The starting design is a nanobody that sits against a largely helical patch of a Rap1a immunity protein domain-containing protein from Alphaproteobacteria, touching it with all three CDR loops and one framework residue.

Target sequence: MRKWERGAVFAAFIAILNLTADSTPASADWLRGHRVMAQCELDASRADWTFCDGYVTGVAESLKLGGAICPPGEMDPKNLAKITLEYMRAHEEILHQVSFALAGRALKQAYPCEPKQH

Starting nanobody: EVQLVESGGGLVQPGGSLRLSCAASGSISSFFLMAWYRQAPGKGRELVAGIFSDGYTFYADSVKGRFTISRDNAKNTLYLQMNSLRPEDTAVYYCAFRRRRGSSYSTITYWGQGTLVTVSS

Computed backbone of the complex, before any changes:
Amino acid sequence: MRKWERGAVFAAFIAILNLTADSTPASADWLRGHRVMAQCELDASRADWTFCDGYVTGVAESLKLGGAICPPGEMDPKNLAKITLEYMRAHEEILHQVSFALAGRALKQAYPCEPKQH
Amino acid sequence: EVQLVESGGGLVQPGGSLRLSCAASGSISSFFLMAWYRQAPGKGRELVAGIFSDGYTFYADSVKGRFTISRDNAKNTLYLQMNSLRPEDTAVYYCAFRRRRGSSYSTITYWGQGTLVTVSS
């Protein structure tokens, strides 16, 4: 019997690793809380939440995959955007921080998970 | 309580310039966001430009490169420099100042009365 099946599995793992390797980073650091809040405020004033919905939904899906938020069902992008904007309005002292962290705090507050064992 | 009074509106030809002022009755250093909105006839009020307490500024796409928001903390005044004015900039312009309500997480927004800008040949 030939033992070539291990080679196919090896190639698949390499491809997966390449897809998950972000360059060193700074993508999340590029968007500060001020910038995201500014665009969400602009969206809200026109009742056109296109940027804010897309950005915050992306953050929420990332956190849900990582187990950091526990929404009870389907997430409504417009509601996610409103939750996040209200949080930023209430926490102006930290708007200089990266937007992912601010949106993450807002979403963790709205959709907490049950306490975990350590 | 803070009162806001806009001034500097008027009639101007296309391509012209105006500078709007928003004088506050108290210190503006307590506000985390100061902004200009406008409302054209028959339309909703839209955000045009804003400045955060740390000096970060932002603009609606329709006015980027033509409008400049600024402030003078010593005079408790917010400004909007409007250059290269177009007929579609015709609106009532309002200033709005936002801060936290005391120590709570709720916020309050103070509005001015508005100043009319008309851009017509």

Residues are numbered sequentially along each chain, not by an antibody scheme. CDR2 covers the target helix around H34 and A38, while framework residue L47 rests on the target's E41 and L42. CDR1 and CDR3 meet a second target stretch, R89 to E92, and CDR3 also reaches E41. All structures and binding effects here, however believable, are computed rather than measured. Each variant is built on the current lead, initially this starting design, and compared with it.

## Variant 1: F52N

Q: The binder's F52, in CDR2, lies against the target's H34, M37 and L95. What does F52N do?

A: Predicted binding is much weaker, and the nanobody has no reliable placement. A small polar amide probably cannot stand in for a ring on this largely nonpolar patch.

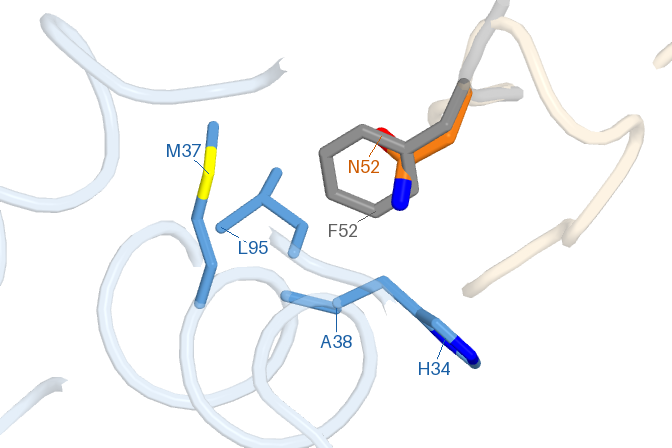
F52N beside target H34, M37, A38 and L95, with the old side chain gray, the new one orange and target residues blue. Throughout, dashed lines are the polar contacts of just the one model drawn; a bond that most other predictions lack is treated as absent in the text.

## Variant 2: Y59K

Q: Y59 in CDR2 only grazes the target's L42. How does Y59K fare?

A: Predicted binding is about the same, so the replacement is not kept. Lysine brushes L42 just as lightly, suggesting that this position is peripheral.

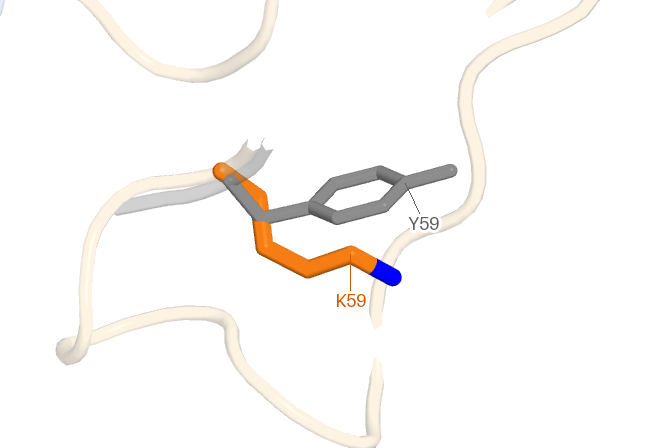
Y59K, with no target residue near enough to draw.

## Variant 3: F52T

Q: F52T puts a short, branched side chain where the binder's ring meets target H34, M37 and L95. What follows?

A: The variant has weaker predicted binding and no trustworthy pose. Threonine, like asparagine, is probably too small and polar to span those residues.

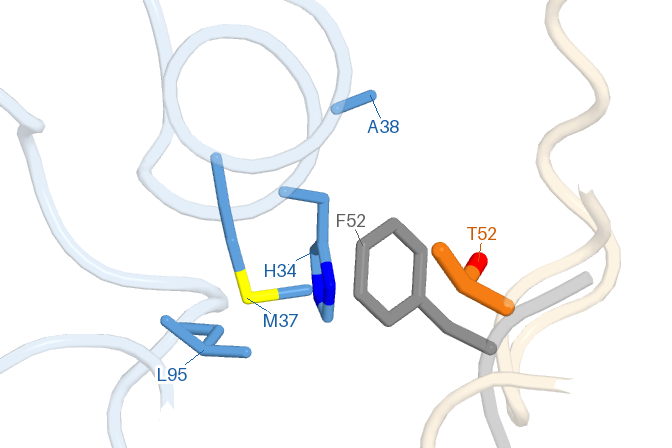
F52T with target H34, M37, A38 and L95.

## Variant 4: F58Y

Q: CDR2's F58 rests on the target's A38 and L42. What happens when F58Y adds a hydroxyl?

A: Predicted binding becomes far weaker. No dependable pose emerges, but the hydroxyl may lack room or a hydrogen-bond partner on this nonpolar surface.

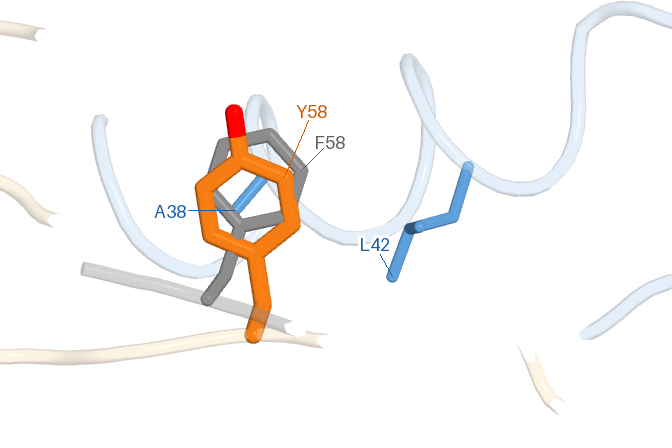
F58Y with target A38 and L42.

## Variant 5: F32Y

Q: F32 in CDR1 leans on the target's R89 and E92. What does the same addition, F32Y, do here?

A: Predicted binding hardly moves, and the current lead stays. Tyrosine keeps both contacts, reaches target M37 and hydrogen-bonds to the R89 backbone, yet these additions bring no clear benefit.

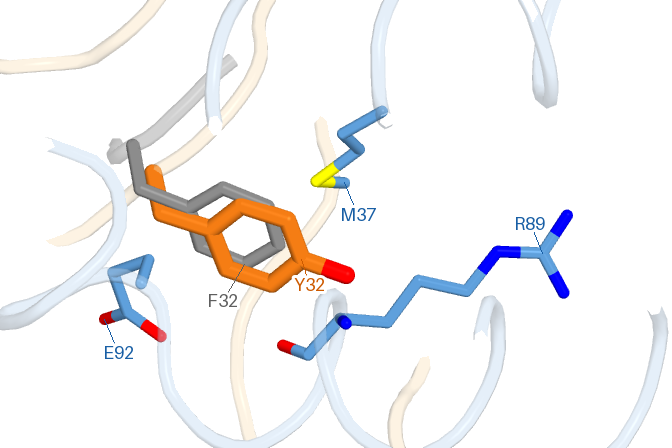
F32Y with target M37, R89 and E92.

## Variant 6: L33A

Q: CDR1's L33 makes only glancing contact with target E41. What comes of trimming it with L33A?

A: Binding is predicted to be weaker. Alanine has no steady target contact, the nanobody shifts, and its F52 loses touch with target L95. Leucine's bulk may help hold the binding loops in position.

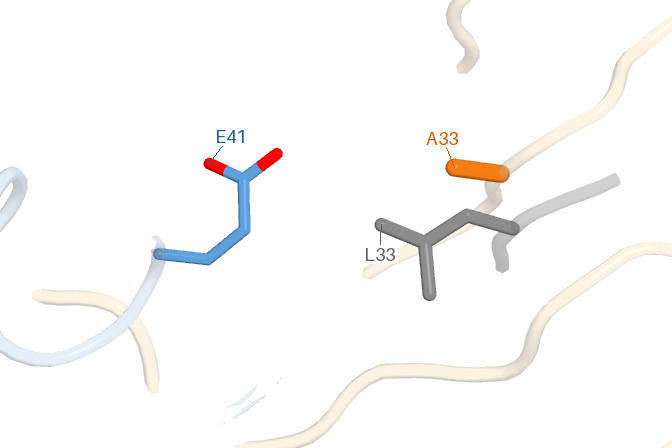
L33A with target E41.

## Variant 7: F32H/F52V/Y56H

Q: The binder's F32 touches target R89 and E92, its F52 touches H34, M37 and L95, and its Y56 touches H34 and R35. How does F32H/F52V/Y56H compare?

A: Predicted binding weakens, and the pose is uncertain. Losing the ring at 52 is a plausible cause given the earlier variants, but the three effects cannot be separated.

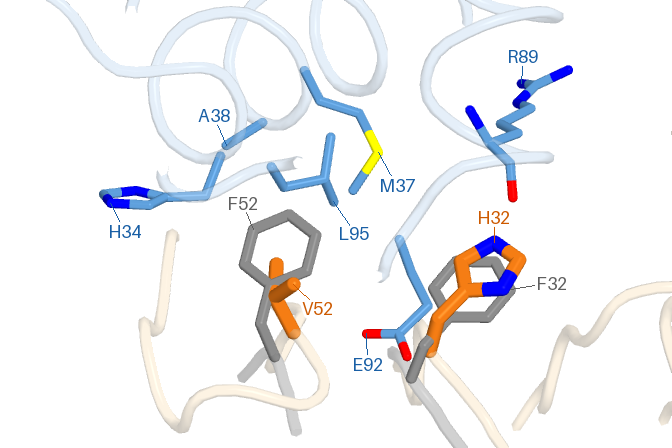
F52V and F32H with target H34, M37, A38, R89, E92 and L95.

## Variant 8: F58L

Q: F58L trades the binder's ring on target A38 and L42 for a smaller hydrophobic side chain. What is the effect?

A: Much weaker predicted binding results, with no convincing placement. Hydrophobicity alone seems insufficient, so the ring's reach and flat shape probably matter.

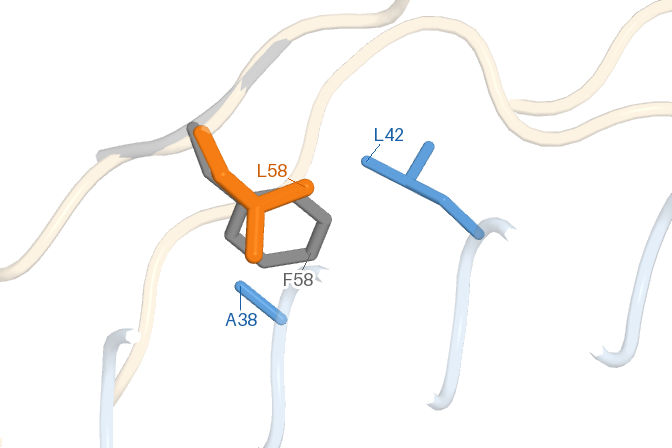
F58L laid onto the earlier design's pose, with target A38 and L42.

## Variant 9: R98M

Q: R98 in CDR3 forms a salt bridge with target E41 but also sits near the positively charged target R89. How does the neutral replacement R98M do?

A: Predicted binding is weaker, and no reliable pose is found. Losing the salt bridge likely costs more than relieving the repulsion gains.

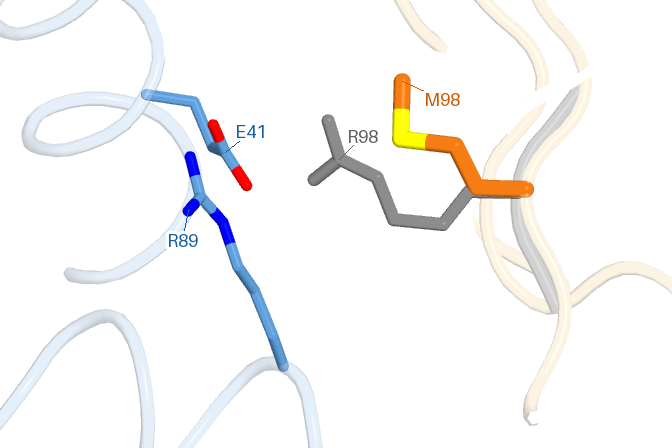
R98M laid onto the earlier design's pose, with target E41 and R89.

## Variant 10: F32N

Q: What if F32N swaps the binder's ring against target R89 and E92 for a small amide?

A: Predicted binding is stronger, and this becomes the current lead. N32 keeps only the E92 contact. Elsewhere, binder S53 gains a hydrogen bond to E92 and binder R98 settles against R89, while binder Y56 leaves target R35. The smaller residue may let neighboring loops fit more closely.

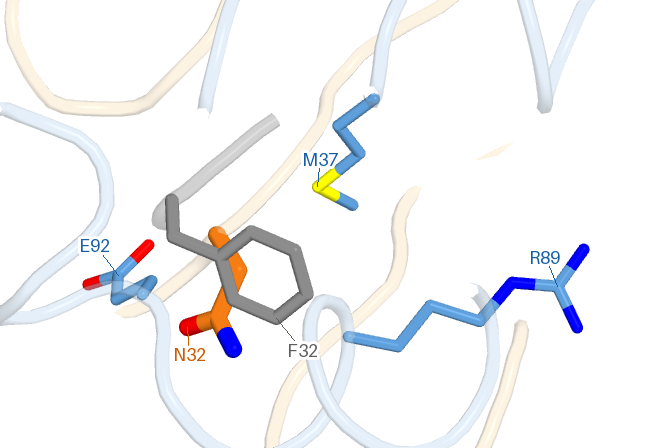
F32N with target M37, R89 and E92.

## Variant 11: Y56F

Q: With F32N in place, the binder's Y56 rests on target H34. What does removing its hydroxyl through Y56F change?

A: Little changes in predicted binding, so tyrosine stays. Phenylalanine contacts both H34 and R35 of the target, and the hydroxyl appears dispensable.

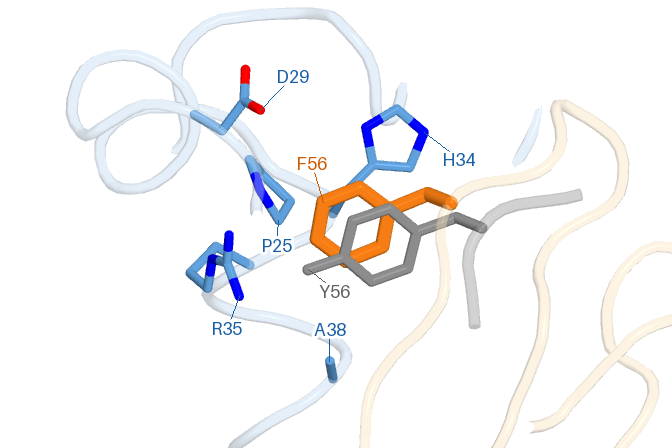
Y56F with target P25, D29, H34, R35 and A38.

## Variant 12: S53T

Q: CDR2's S53 now hydrogen-bonds to target E92. How does S53T fare?

A: Predicted binding is essentially level, and serine is retained. Threonine merely brushes E92, which suggests that the serine's hydrogen bond contributes little by itself.

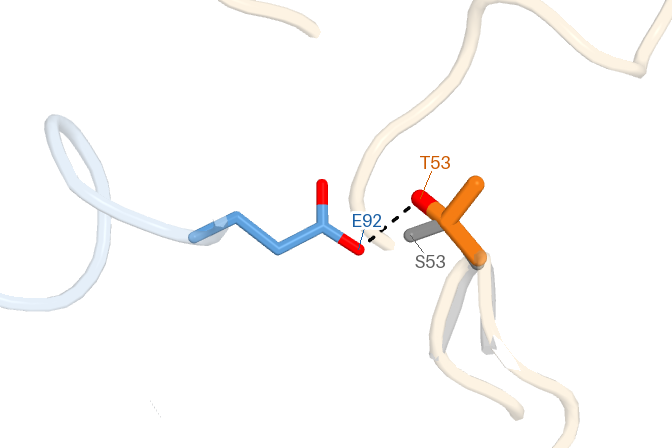
S53T with target E92.

## Variant 13: R98K

Q: The binder's R98 pairs with target E41 and lies against R89. What happens with R98K, which keeps the charge?

A: The prediction is weaker binding. Lysine retains the salt bridge and stays near R89's like charge, but no longer packs against it. Arginine's broad, flat guanidinium group probably supplies fit as well as charge.

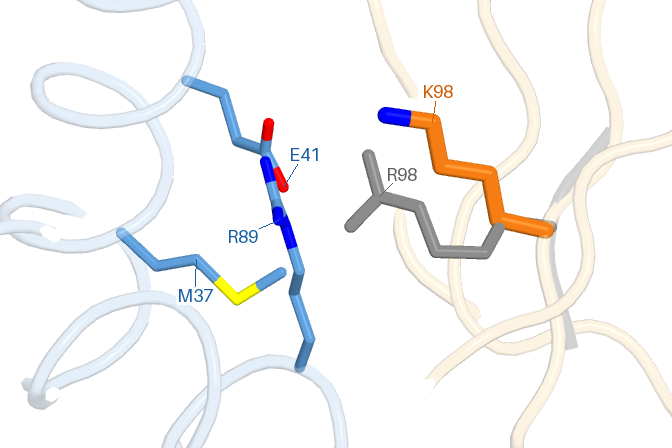
R98K with target M37, E41 and R89.

## Variant 14: L33M/S53R/Y105Q

Q: Binder L33 grazes target E41, binder S53 hydrogen-bonds to E92, and CDR3's Y105 covers A90 and H91. What does L33M/S53R/Y105Q do?

A: It strengthens predicted binding, and all three replacements join F32N in the current lead. M33 presses on E41, R53 lies along E92 and forms a salt bridge with it, and Q105 only skims A90 and H91. Binder N32 also gains a hydrogen bond to the target's R89 backbone. Better packing and charge pairing may outweigh the lost ring, though no single replacement can take the credit.

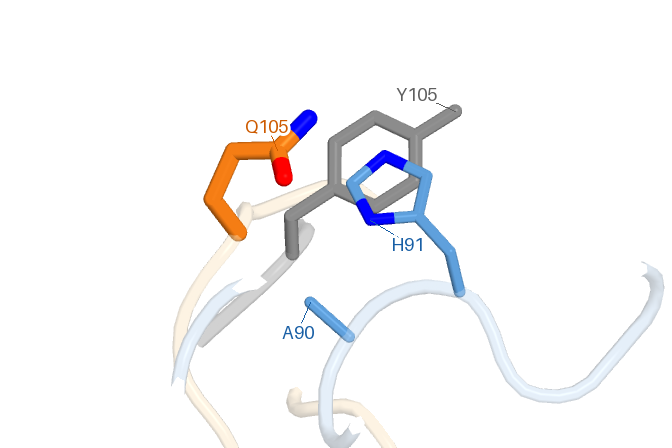
Y105Q with target A90 and H91.

## Variant 15: R98Y

Q: R98Y places an aromatic ring where the binder's arginine bridges to target E41 and leans on R89. How does it compare?

A: Predicted binding falls below the current lead's. Tyrosine makes no lasting target contact. Binder F52 gains target L95 but loses A38, and binder D54 stops packing against H34. The missing salt bridge and R89 contact are the likely cause.

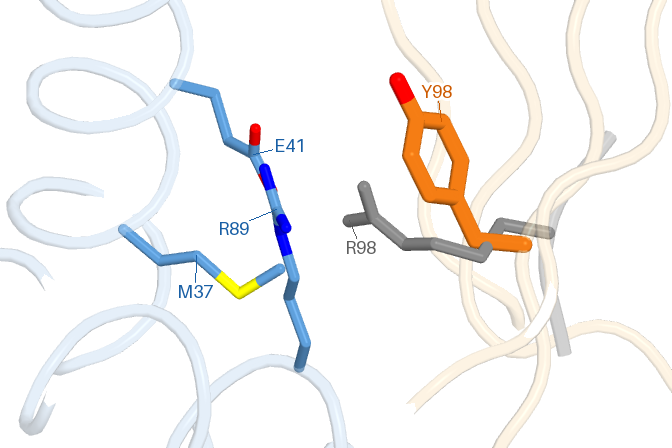
R98Y with target M37, E41 and R89.

## Variant 16: F58M

Q: What does F58M, a flexible hydrophobic replacement, do where the binder's ring sits on target A38 and L42?

A: It weakens predicted binding. Methionine touches A38 and E41 but misses L42, and binder N32 loses its bond to the R89 backbone. Phenylalanine seems to match this helix face better than any of the three alternatives.

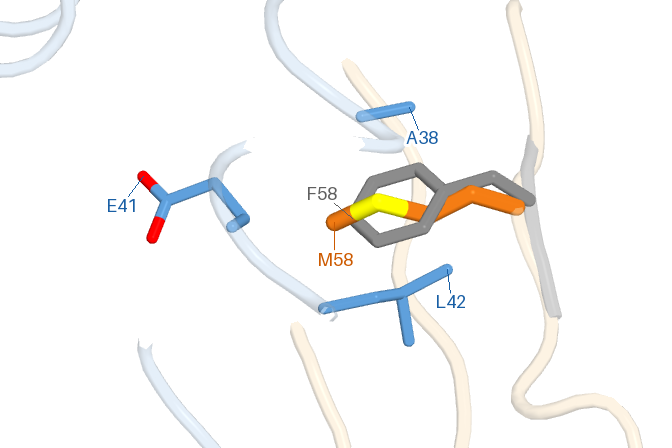
F58M with target A38, E41 and L42.

## Variant 17: R53N/D54P/R100K

Q: Binder R53 pairs with target E92, binder D54 hydrogen-bonds to H34, and CDR3's R100 touches A90 and bonds to its backbone. What comes of R53N/D54P/R100K?

A: Predicted binding is roughly unchanged, and none is carried forward. K100 preserves the A90 contacts, but N53 only grazes H34, P54 has no steady contact, and binder N32 loses its bond to R89. The contacts do not explain why these losses are tolerated.

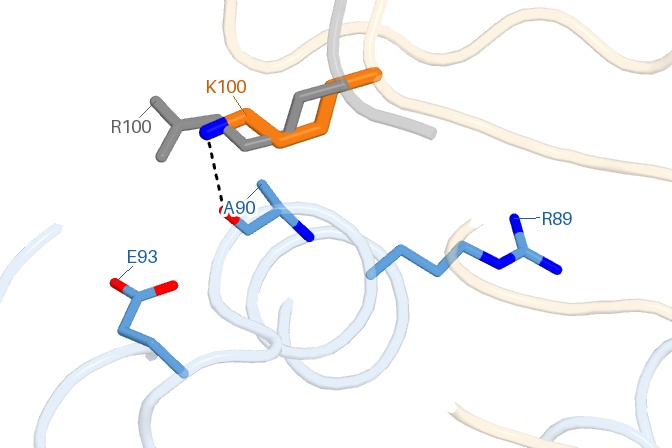
R100K with target R89, A90 and E93.

## Variant 18: F31R

Q: F31 in CDR1 has no consistent contact with the target. What does F31R do?

A: Predicted binding is far stronger, making this the current lead. R31 has no steady contact either, but binder M33 gains a backbone hydrogen bond to target E92 and binder F52 now reaches E92 and L95, while R53 gives up its E92 salt bridge. Arginine may reshape the loop or favor the acidic E92 and E93 region from a distance; direct contacts cannot settle which.

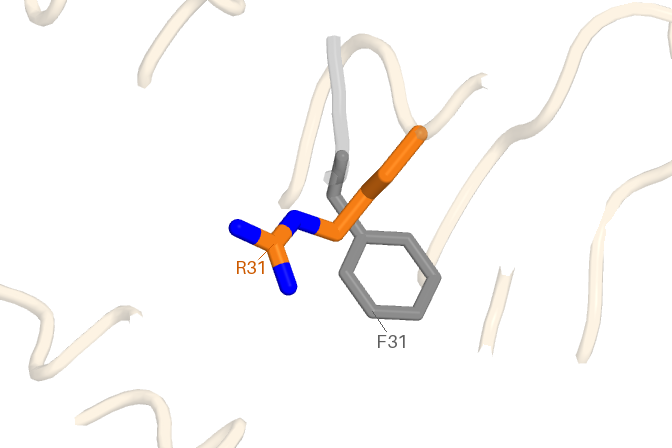
F31R, with no target residue near enough to draw.

## What this target wants

The best design overall is F31R/F32N/L33M/S53R/Y105Q, with a confidently modelled interface and far stronger predicted binding than the start.

Final nanobody: EVQLVESGGGLVQPGGSLRLSCAASGSISSRNMMAWYRQAPGKGRELVAGIFRDGYTFYADSVKGRFTISRDNAKNTLYLQMNSLRPEDTAVYYCAFRRRRGSSQSTITYWGQGTLVTVSS

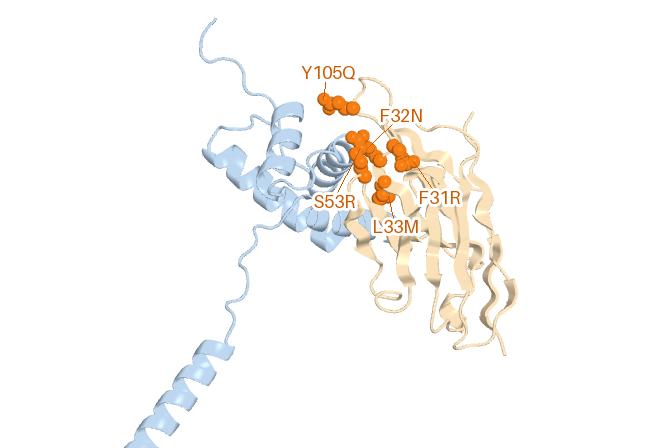
The final complex, with the target pale blue, the binder pale orange and side chains that differ from the start as orange spheres.

The predictions favor three binder anchors: phenylalanine at 52 against target H34, M37 and L95, phenylalanine at 58 on A38 and L42, and arginine at 98, pairing with E41 while lying against R89. Binder L47 also covers target E41 and L42, though it is never varied.

Around these anchors, the predictions favor arginine at binder position 31 and a small polar asparagine at 32. Methionine at 33, arginine at 53 and glutamine at 105 are supported only as a group. Positive charge appears to suit the target's acidic loop, where binder R53 and R100 both end up paired with E93, although R53 can be replaced in at least one combination. Positions 56 and 59 tolerate the replacements tried.

The predictions argue against small polar residues at binder position 52, alanine at 33, and even conservative changes at 58 or 98, where shape seems to count alongside hydrophobicity or charge.